The target is a PII-like signaling protein.

Target sequence: MFCRLYMHTSLSREGVLAILEKHFGKAKKLGLSVCSFGRFDIMIRKNNEFHAEKLRMYPDGFLYYELTAEVEIYKDIVPTMNEISKALWSAGIPTVISCDKEEELNRYIMGL

Starting antibody Fv, numbered sequentially along each chain: VH: EVTLKESGPALVKPTQTLTLTCTFSGFSLDEEGSIVGWIRQPPGKALEWLANIYWSDYKSYNPSLKNRLTISKDTSKNQVVLTMTNMDPVDTATYYCARIEDPSVSVWGQGTMVTVSS VL: DIQMTQSPSSLSASVGDRVTITCLASEDYDVTVAWYQQKPGKAPKLLIYATSNLESGVPSRFSGSGSGTDYTLTISSLQPEDFATYYCQQRVFSRLTFGGGTKVEIK

Here is the predicted structure of the unmutated complex.
Amino acid sequence: MFCRLYMHTSLSREGVLAILEKHFGKAKKLGLSVCSFGRFDIMIRKNNEFHAEKLRMYPDGFLYYELTAEVEIYKDIVPTMNEISKALWSAGIPTVISCDKEEELNRYIMGL
Amino acid sequence: EVTLKESGPALVKPTQTLTLTCTFSGFSLDEEGSIVGWIRQPPGKALEWLANIYWSDYKSYNPSLKNRLTISKDTSKNQVVLTMTNMDPVDTATYYCARIEDPSVSVWGQGTMVTVSS
Amino acid sequence: DIQMTQSPSSLSASVGDRVTITCLASEDYDVTVAWYQQKPGKAPKLLIYATSNLESGVPSRFSGSGSGTDYTLTISSLQPEDFATYYCQQRVFSRLTFGGGTKVEIK
């Protein structure tokens, strides 16, 4: 399952990675921004579309959040997405998750 | 020592379905993080990735070919099977089975040449 | 869609020459590149993984470098056994993409 995360935070990529490592254990680095947690791989990047005022817009303000991530989940897809979302929200990072399917675009918003 | 060996027909007619079997040793596809993939190479041309299968039975396909490809595994036999439908002469290539270890192909099979011809 | 553009497509060189092969990624995924050597009738062989790390048993005359979209394989002093085709490869998550290859021939 391939998903994109939009994260509203002033933290660096490394700061978000540290939060995920606290929950999922130490990641294996596969590149400068790509990490593996076994059940999923995640690439955290600065959002080129970031906009400090537009991020407050409803319903699509999340597209303008500071950070994005791409996630490929290899096992326990729904539970794993829920764990990722919970870890980020518990750390004070509002997160929106969007997952694409071949035949349809699913907006899977896990953040409350 | 890790080894992989491809088996299947050397000649396939256009429109037929190709089935290739990879038999490997020296590792198990039940091991967490294990990945086996398929890569092909037309004569005198570049390498092209086809598909991967993960220890979790997760599967990933080359997007340009995904409607024609099916990958499966039988971990009790240390085998991975690739099926490719609607074969065409442009699909003539050497087909490699491979062990993938992040981020690269660590071990290649010897390859099997498949010719698609009337 | 990820594409790797490798250049040159072929080159002729003499034993002892310094050879440089380049690989351009269509997008910056901030990931690493691997390099493979393939001799006629043989499977490819891993030379360099994670952009700059030499695979065990590979001679020190081979080196890799690069970042972003631009990656380079260098052979500091070409040897007779180095005449082969070389491929770069990038992996983004579960997907692998290979360059078009560079054939290195004796001048």
């Amino acid at each position: 399952m391939f998903c994109r995360l939009y994260m509203h935070t002033s933290l660096s990529r490394e700061g978000v990675l540290a939060i995920l490592e606290k929950h999922f254990g130490k990641a294996k680095k596969l590149g400068l921004s790509v990490c593996s947690f076994g059940r999923f791989d995640i690439m955290i990047r600065k959002n080129n579309e970031f906009h400090a005022e537009k991020l407050r817009m409803y319903p699509d303000g999340f597209l303008y959040y500071e950070l994005t991530a791409e996630v490929e989940i290899y096992k326990d897809i729904v539970p794993t997405m829920n764990e990722i979302s919970k870890a980020l929200w518990s750390a004070g990072i509002p997160t929106v998750i969007s997952c694409d399917k071949e035949e349809e675009l699913n907006r899977y918003i896990m953040g409350l | 020592e890790v080894t992989l060996k491809e088996s299947g027909p050397a000649l396939v007619k256009p429109t037929q379905t190709l089935t290739l079997t990879c038999t490997f040793s020296g590792f198990s596809l039940d091991e967490e993080g294990s990945i086996v993939g398929w890569i092909r190479q037309p004569p005198g041309k570049a390498l092209e990735w086809l598909a991967n299968i993960y220890w979790s039975d997760y599967k990933s396909y080359n997007p340009s070919l995904k409607n024609r490809l099916t990958i499966s595994k039988d971990t009790s036999k240390n085998q991975v099977v690739l099926t490719m439908t609607n074969m065409d002469p442009v699909d003539t290539a050497t087909y490699y089975c491979a062990r993938i270890e992040d981020p690269s192909v660590s071990v290649w099979g010897q390859g099997t040449m498949v010719t698609v011809s009337s | 869609d990820i594409q790797m553009t490798q250049s040159p497509s072929s080159l002729s060189a003499s034993v002892g020459d310094r050879v440089t092969i380049t690989c351009l990624a269509s997008e910056d995924y901030d990931v690493t590149v691997a390099w493979y050597q393939q001799k006629p009738g043989k499977a490819p062989k891993l030379l360099i993984y994670a952009t700059s790390n030499l695979e065990s048993g590979v001679p020190s005359r081979f080196s890799g470098s690069g970042s972003g979209t631009d990656y380079t394989l260098t052979i500091s002093s070409l040897q007779p056994e180095d005449f082969a085709t070389y491929y770069c490869q990038q992996r983004v998550f579960s997907r692998l993409t290979f360059g078009g290859g560079t054939k290195v021939e004796i001048k």

All structures and effects on binding described here are computed predictions, not laboratory measurements.

## Step 1: Neighbors in CDR-L1

The first mutations are light-chain Y29Q and D30N. Y29 only grazes the target, while D30 rests against target L32 and S33 and hydrogen-bonds to both. Following these mutations, the antibody is predicted to bind far more weakly, so the starting design remains the baseline. No reliable pose emerges to show which mutation is responsible.

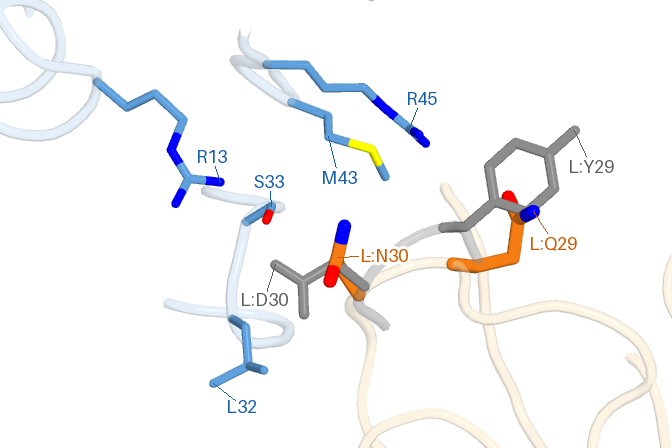
Light-chain Y29Q and D30N (old side chains gray, new orange) with target L32, S33, M43 and R45 (blue). These views use one predicted model apiece and draw its polar contacts as dashes; only those that persist from model to model count as bonds in the text.

## Step 2: Two larger side chains

Light-chain V31L alters a contact with target V34, and light-chain S94R replaces a serine that hydrogen-bonds twice to target E72. Swapping in both is expected to leave a much weaker binder, and neither is kept. The pose is uncertain, though either larger side chain might crowd the interface.

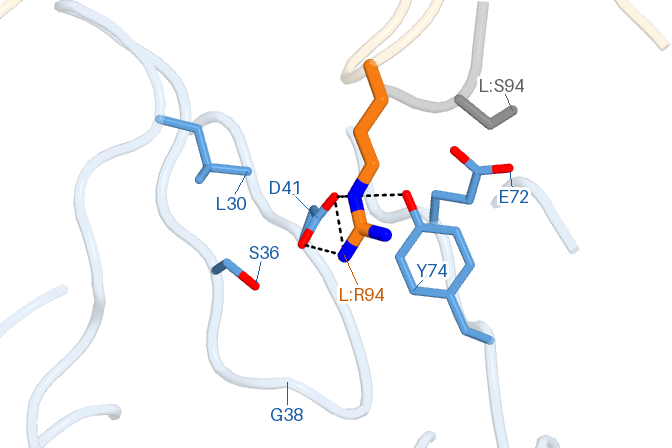
Light-chain S94R with target D41, E72 and Y74.

## Step 3: An added hydroxyl

Light-chain F93Y modifies a ring nestled among target F2, D41, I42, M43, E70 and E72. Per the model, it probably lowers affinity sharply, so F93 stays. No dependable pose results, but the site seems too snug for a hydroxyl, or unable to satisfy a buried one.

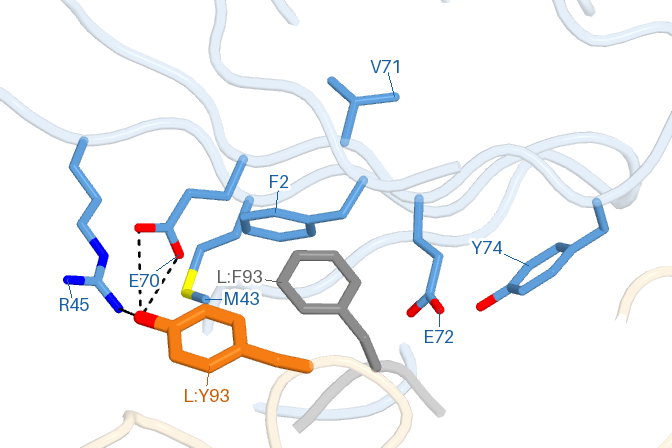
Light-chain F93Y with target F2, M43, E70 and E72.

## Step 4: Two tyrosines

Heavy-chain Y54H changes a ring lying against target Y74, while light-chain Y29N changes one skimming target S33, V34, M43 and R45. Following both, predicted binding is about as strong as before, and the baseline stands.

H54 still meets Y74, now joined by heavy-chain W55, while light-chain D30 loses its backbone bond to target L32. Gain and loss may cancel.

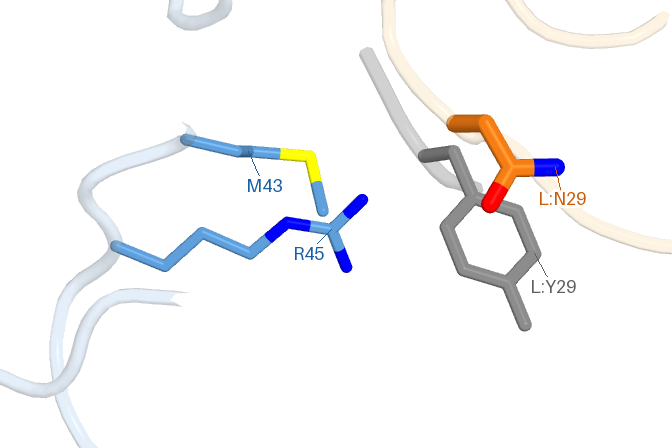
Light-chain Y29N with target M43 and R45.

## Step 5: Glycine and valine

Light-chain Y29G removes the loosely touching ring, and light-chain D30V replaces the partner of target L32 and S33. Swapping them in is predicted to leave a weaker binder, so both are dropped.

The antibody shifts, and V30 lies against target M43 instead. Lost hydrogen bonds or glycine's flexibility could be responsible.

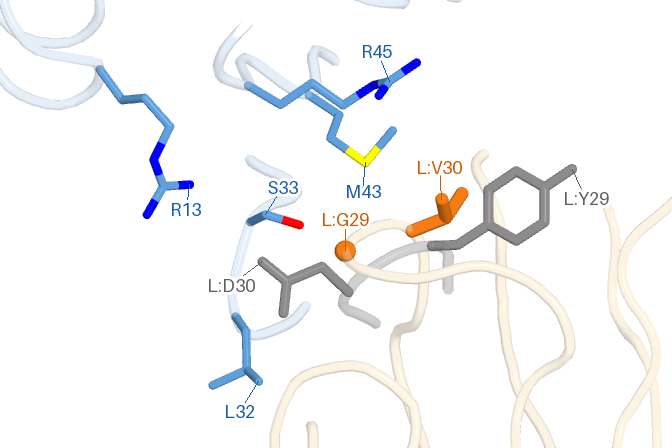
Light-chain Y29G and D30V with target L32, S33 and M43.

## Step 6: Aromatics in CDR-L1

Light-chain Y29F comes with light-chain T32Y. Both old residues touch the target only faintly, T32 at target L30 and G31. Per the model, the pair probably boosts affinity, and it enters the baseline.

F29 settles against target M43. Y32 covers target K29, L30 and G31 and forms a backbone hydrogen bond with L30, although light-chain D30 releases target S33. The added packing plausibly explains the gain, but neither mutation is tested alone.

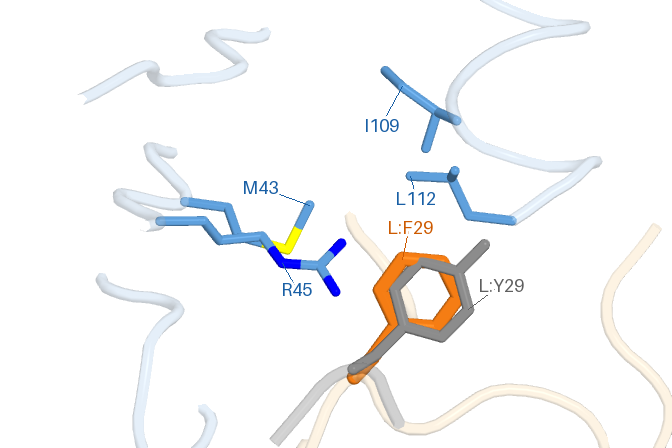
Light-chain Y29F with target M43 and R45.

## Step 7: Tryptophan and histidine

Heavy-chain E32W changes a residue with no lasting target contact, and light-chain F93H changes the ring seated against target F2 and M43. Following these mutations, modelled binding is far weaker, and both are discarded. The pose is unresolved, but step 3 makes added polarity at position 93 the likelier cause.

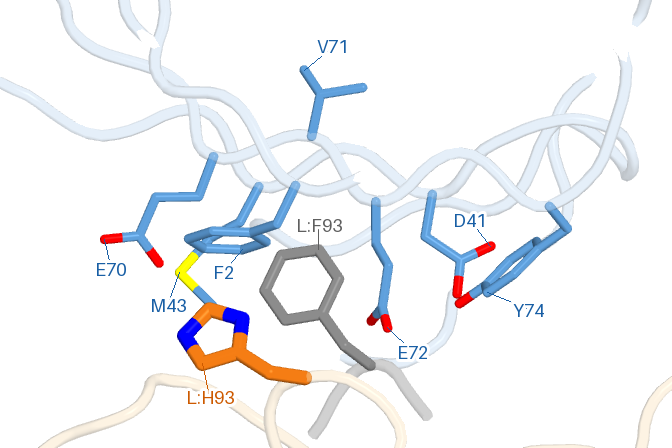
Light-chain F93H with target F2, D41, M43 and E72.

## Step 8: Two shorter side chains

Light-chain V31A trims the contact with target V34, and light-chain R95I replaces an arginine brushing target F2. Swapping in both should leave an about equally good binder by prediction, so the baseline holds.

A31 only skims the target, and I95 makes no lasting contact. New links may compensate: the backbone of light-chain D28 bonds to target R45, and light-chain R91 forms a salt bridge with target D41.

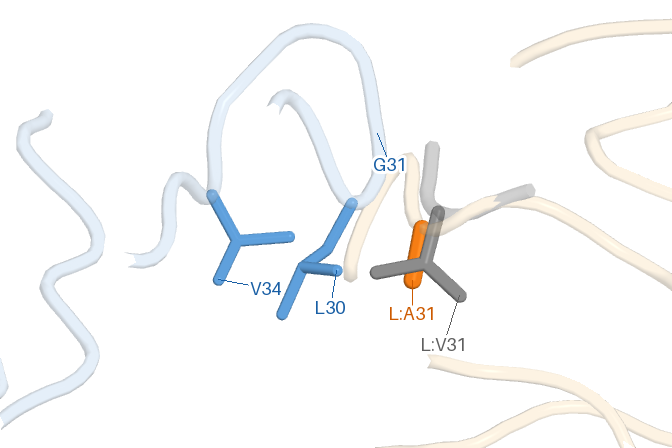
Light-chain V31A with target L30, G31 and V34.

## Step 9: Added hydrophobic bulk

Heavy-chain Y54W enlarges the ring on target Y74, and light-chain V92L extends a residue lacking stable contact. Per the model, affinity probably rises, and both are carried forward.

W54 stays on Y74, while L92 just reaches target V34 and M43. Light-chain F29 adds packing against target R45 and light-chain R91 pairs with target D41, though light-chain V31 leaves V34. The broader ring or these indirect changes could supply the gain.

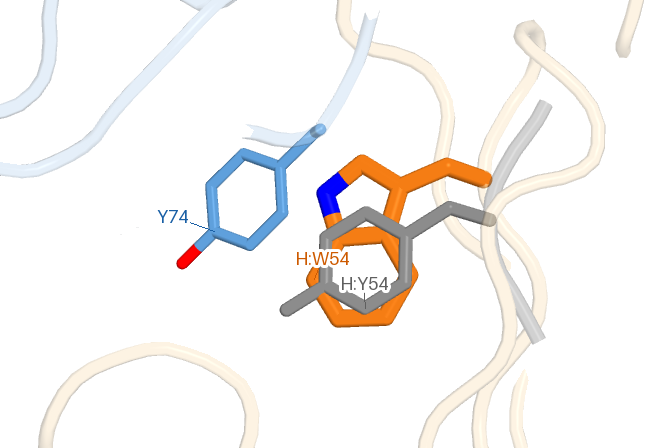
Heavy-chain Y54W with target Y74.

## Step 10: A charge reversal

Heavy-chain E101R reverses a charge in glancing contact with target K28. Following it, predicted binding is essentially unchanged, and E101 stays. Arginine also scarcely reaches K28, suggesting that this position is too peripheral for charge to matter.

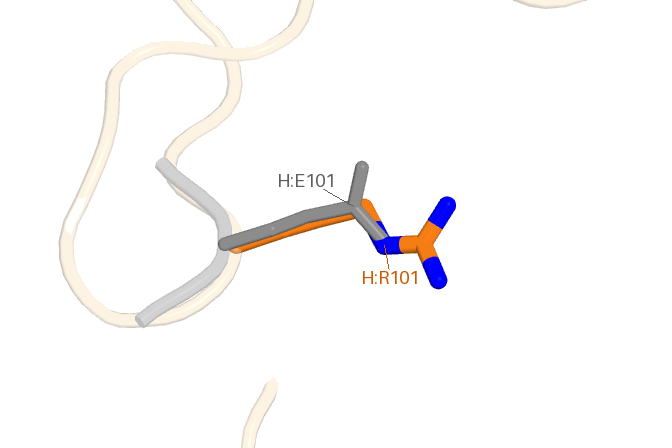
Heavy-chain E101R, with no target residue near enough to draw.

## Step 11: Glutamine and methionine

Heavy-chain E32Q alters a residue now grazing target R39. Heavy-chain Y58M removes a ring that lies against target E72 and Y74 and hydrogen-bonds to E72 and the backbone of target M1. Swapping in both is expected to leave a far weaker binder, so neither is retained.

Q32 has no stable contact, and M58 meets target G38 and Y74. Heavy-chain W54 loses Y74, and heavy-chain S56 loses both Y74 and target K75. The ring may therefore help position CDR-H2, although E32Q could contribute.

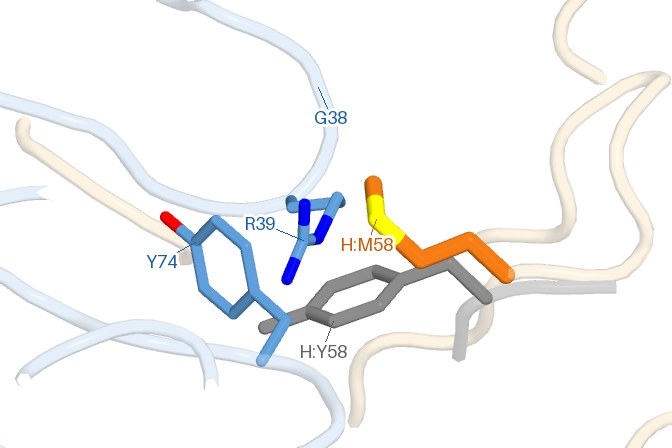
Heavy-chain Y58M with target G38, R39 and Y74, the old antibody overlaid on the new pose.

## Step 12: The CDR-H3 proline

Heavy-chain P103S replaces a proline resting on target L30. Per the model, it probably boosts affinity, and it joins the baseline.

S103 merely brushes L30. Heavy-chain D102 loses its packing there and its backbone bond to target K28, while light-chain V31 regains target V34. These contacts do not readily explain the improvement.

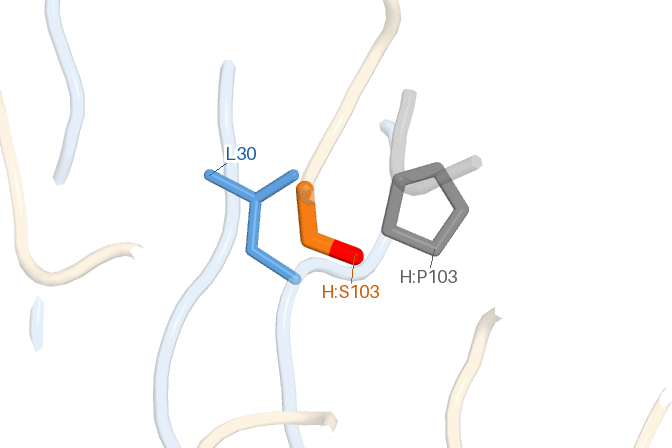
Heavy-chain P103S with target L30.

## Step 13: Removing polar groups

Heavy-chain Y58F removes the hydroxyl from the tyrosine bonded to target M1 and E72, and light-chain D28I replaces a faint contact with target R45. Following both, computed binding is about as strong as before, and the baseline is unchanged.

F58 loses both hydrogen bonds but stays against target Y74, and I28 hardly touches R45. Read with step 11, this suggests that the ring matters more than its hydroxyl.

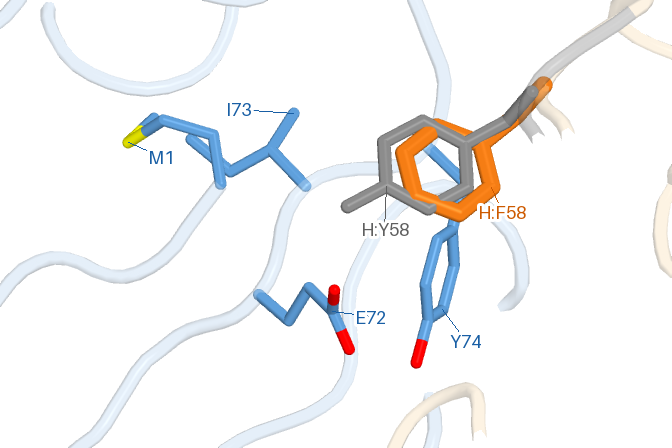
Heavy-chain Y58F with target M1, E72 and Y74.

## Step 14: The CDR-H2 serine

Heavy-chain S56F replaces a serine that hydrogen-bonds to the backbone of target Y74 and touches target K75. Swapping it in is predicted to leave a weaker binder, so S56 stays.

F56 contacts both residues without the hydrogen bond, and heavy-chain W55 loses K75. Extra bulk apparently cannot repay those losses.

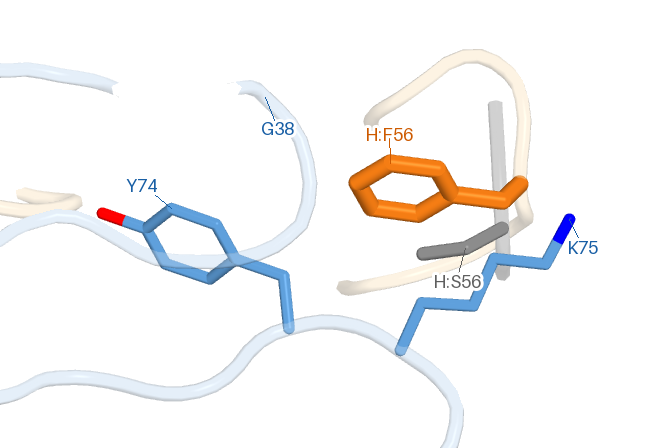
Heavy-chain S56F with target G38, Y74 and K75.

## Step 15: The CDR-H3 aspartate

Heavy-chain D102G removes a side chain that now forms a salt bridge with target K28. Per the model, it probably leaves affinity about the same, and it is not adopted. G102 only grazes target K28 and L30, so the bridge seems worth little, as is common where water competes for the charges.

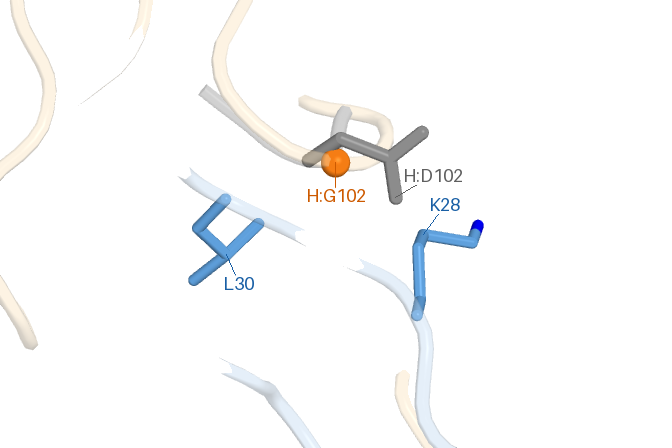
Heavy-chain D102G with target K28 and L30.

## Step 16: Both CDR3 loops

Heavy-chain S103D adds a charge beside target L30. Light-chain R95S replaces an arginine that now hydrogen-bonds to target N106 and lies against it and target I109. Following both, predicted binding is much as before, and neither is kept.

D103 still brushes L30, while S95 has no lasting contact. The arginine's interactions appear dispensable, unless S103D masks their loss.

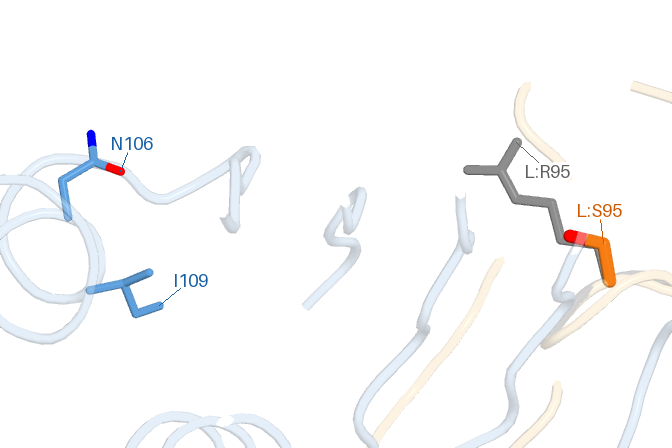
Light-chain R95S with target N106 and I109.

## Step 17: Lysine and glutamine

Light-chain R91K alters the salt bridge to target D41, and light-chain F93Q replaces the ring among target F2, D41, I42, M43, E70 and E72. Swapping in both is expected to leave a much weaker binder, and the baseline stands.

K91 scarcely reaches D41, Q93 retains only F2, and light-chain V31 loses target V34. Losing the nonpolar ring is the likelier cause, given step 3, though the broken bridge may add to it.

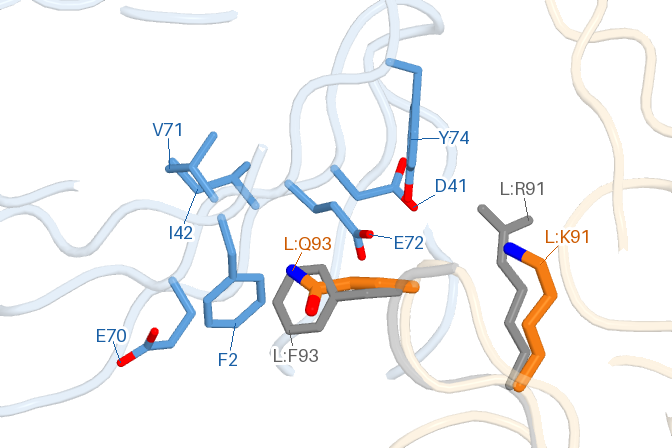
Light-chain R91K and F93Q with target F2, D41, I42 and E72.

## The resulting antibody

The best design carries heavy-chain Y54W and P103S with light-chain Y29F, T32Y and V92L. It is predicted to bind far more strongly than the start, with a confidently modelled interface.

Final sequence: VH: EVTLKESGPALVKPTQTLTLTCTFSGFSLDEEGSIVGWIRQPPGKALEWLANIWWSDYKSYNPSLKNRLTISKDTSKNQVVLTMTNMDPVDTATYYCARIEDSSVSVWGQGTMVTVSS VL: DIQMTQSPSSLSASVGDRVTITCLASEDFDVYVAWYQQKPGKAPKLLIYATSNLESGVPSRFSGSGSGTDYTLTISSLQPEDFATYYCQQRLFSRLTFGGGTKVEIK

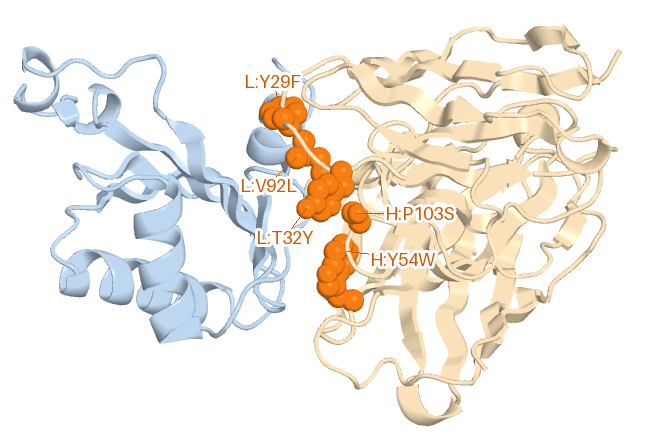
The final complex, with the target pale blue, the antibody pale orange and mutated side chains as orange spheres.

## What this target wants

The predictions most clearly favor phenylalanine at light-chain 93, against the target strands bearing F2, M43 and E72. Nearby, light-chain S94 hydrogen-bonds to target E72 and light-chain R91 pairs with target D41, though neither is tested alone.

Around target Y74, they favor aromatic rings at heavy-chain 54 and 58 and a small hydrogen-bonding residue at heavy-chain 56. In CDR-L1, they favor F29 and Y32 together, covering target M43, R45 and the K29–G31 loop, with light-chain D30 retained against target L32. Serine is preferred to proline at heavy-chain 103, while the charges at heavy-chain 101 and 102 and light-chain 95 appear negotiable.

The predictions argue against polar groups at light-chain 93, a bulky ring at heavy-chain 56 and, less certainly, replacing light-chain D30 or removing the ring at heavy-chain 58.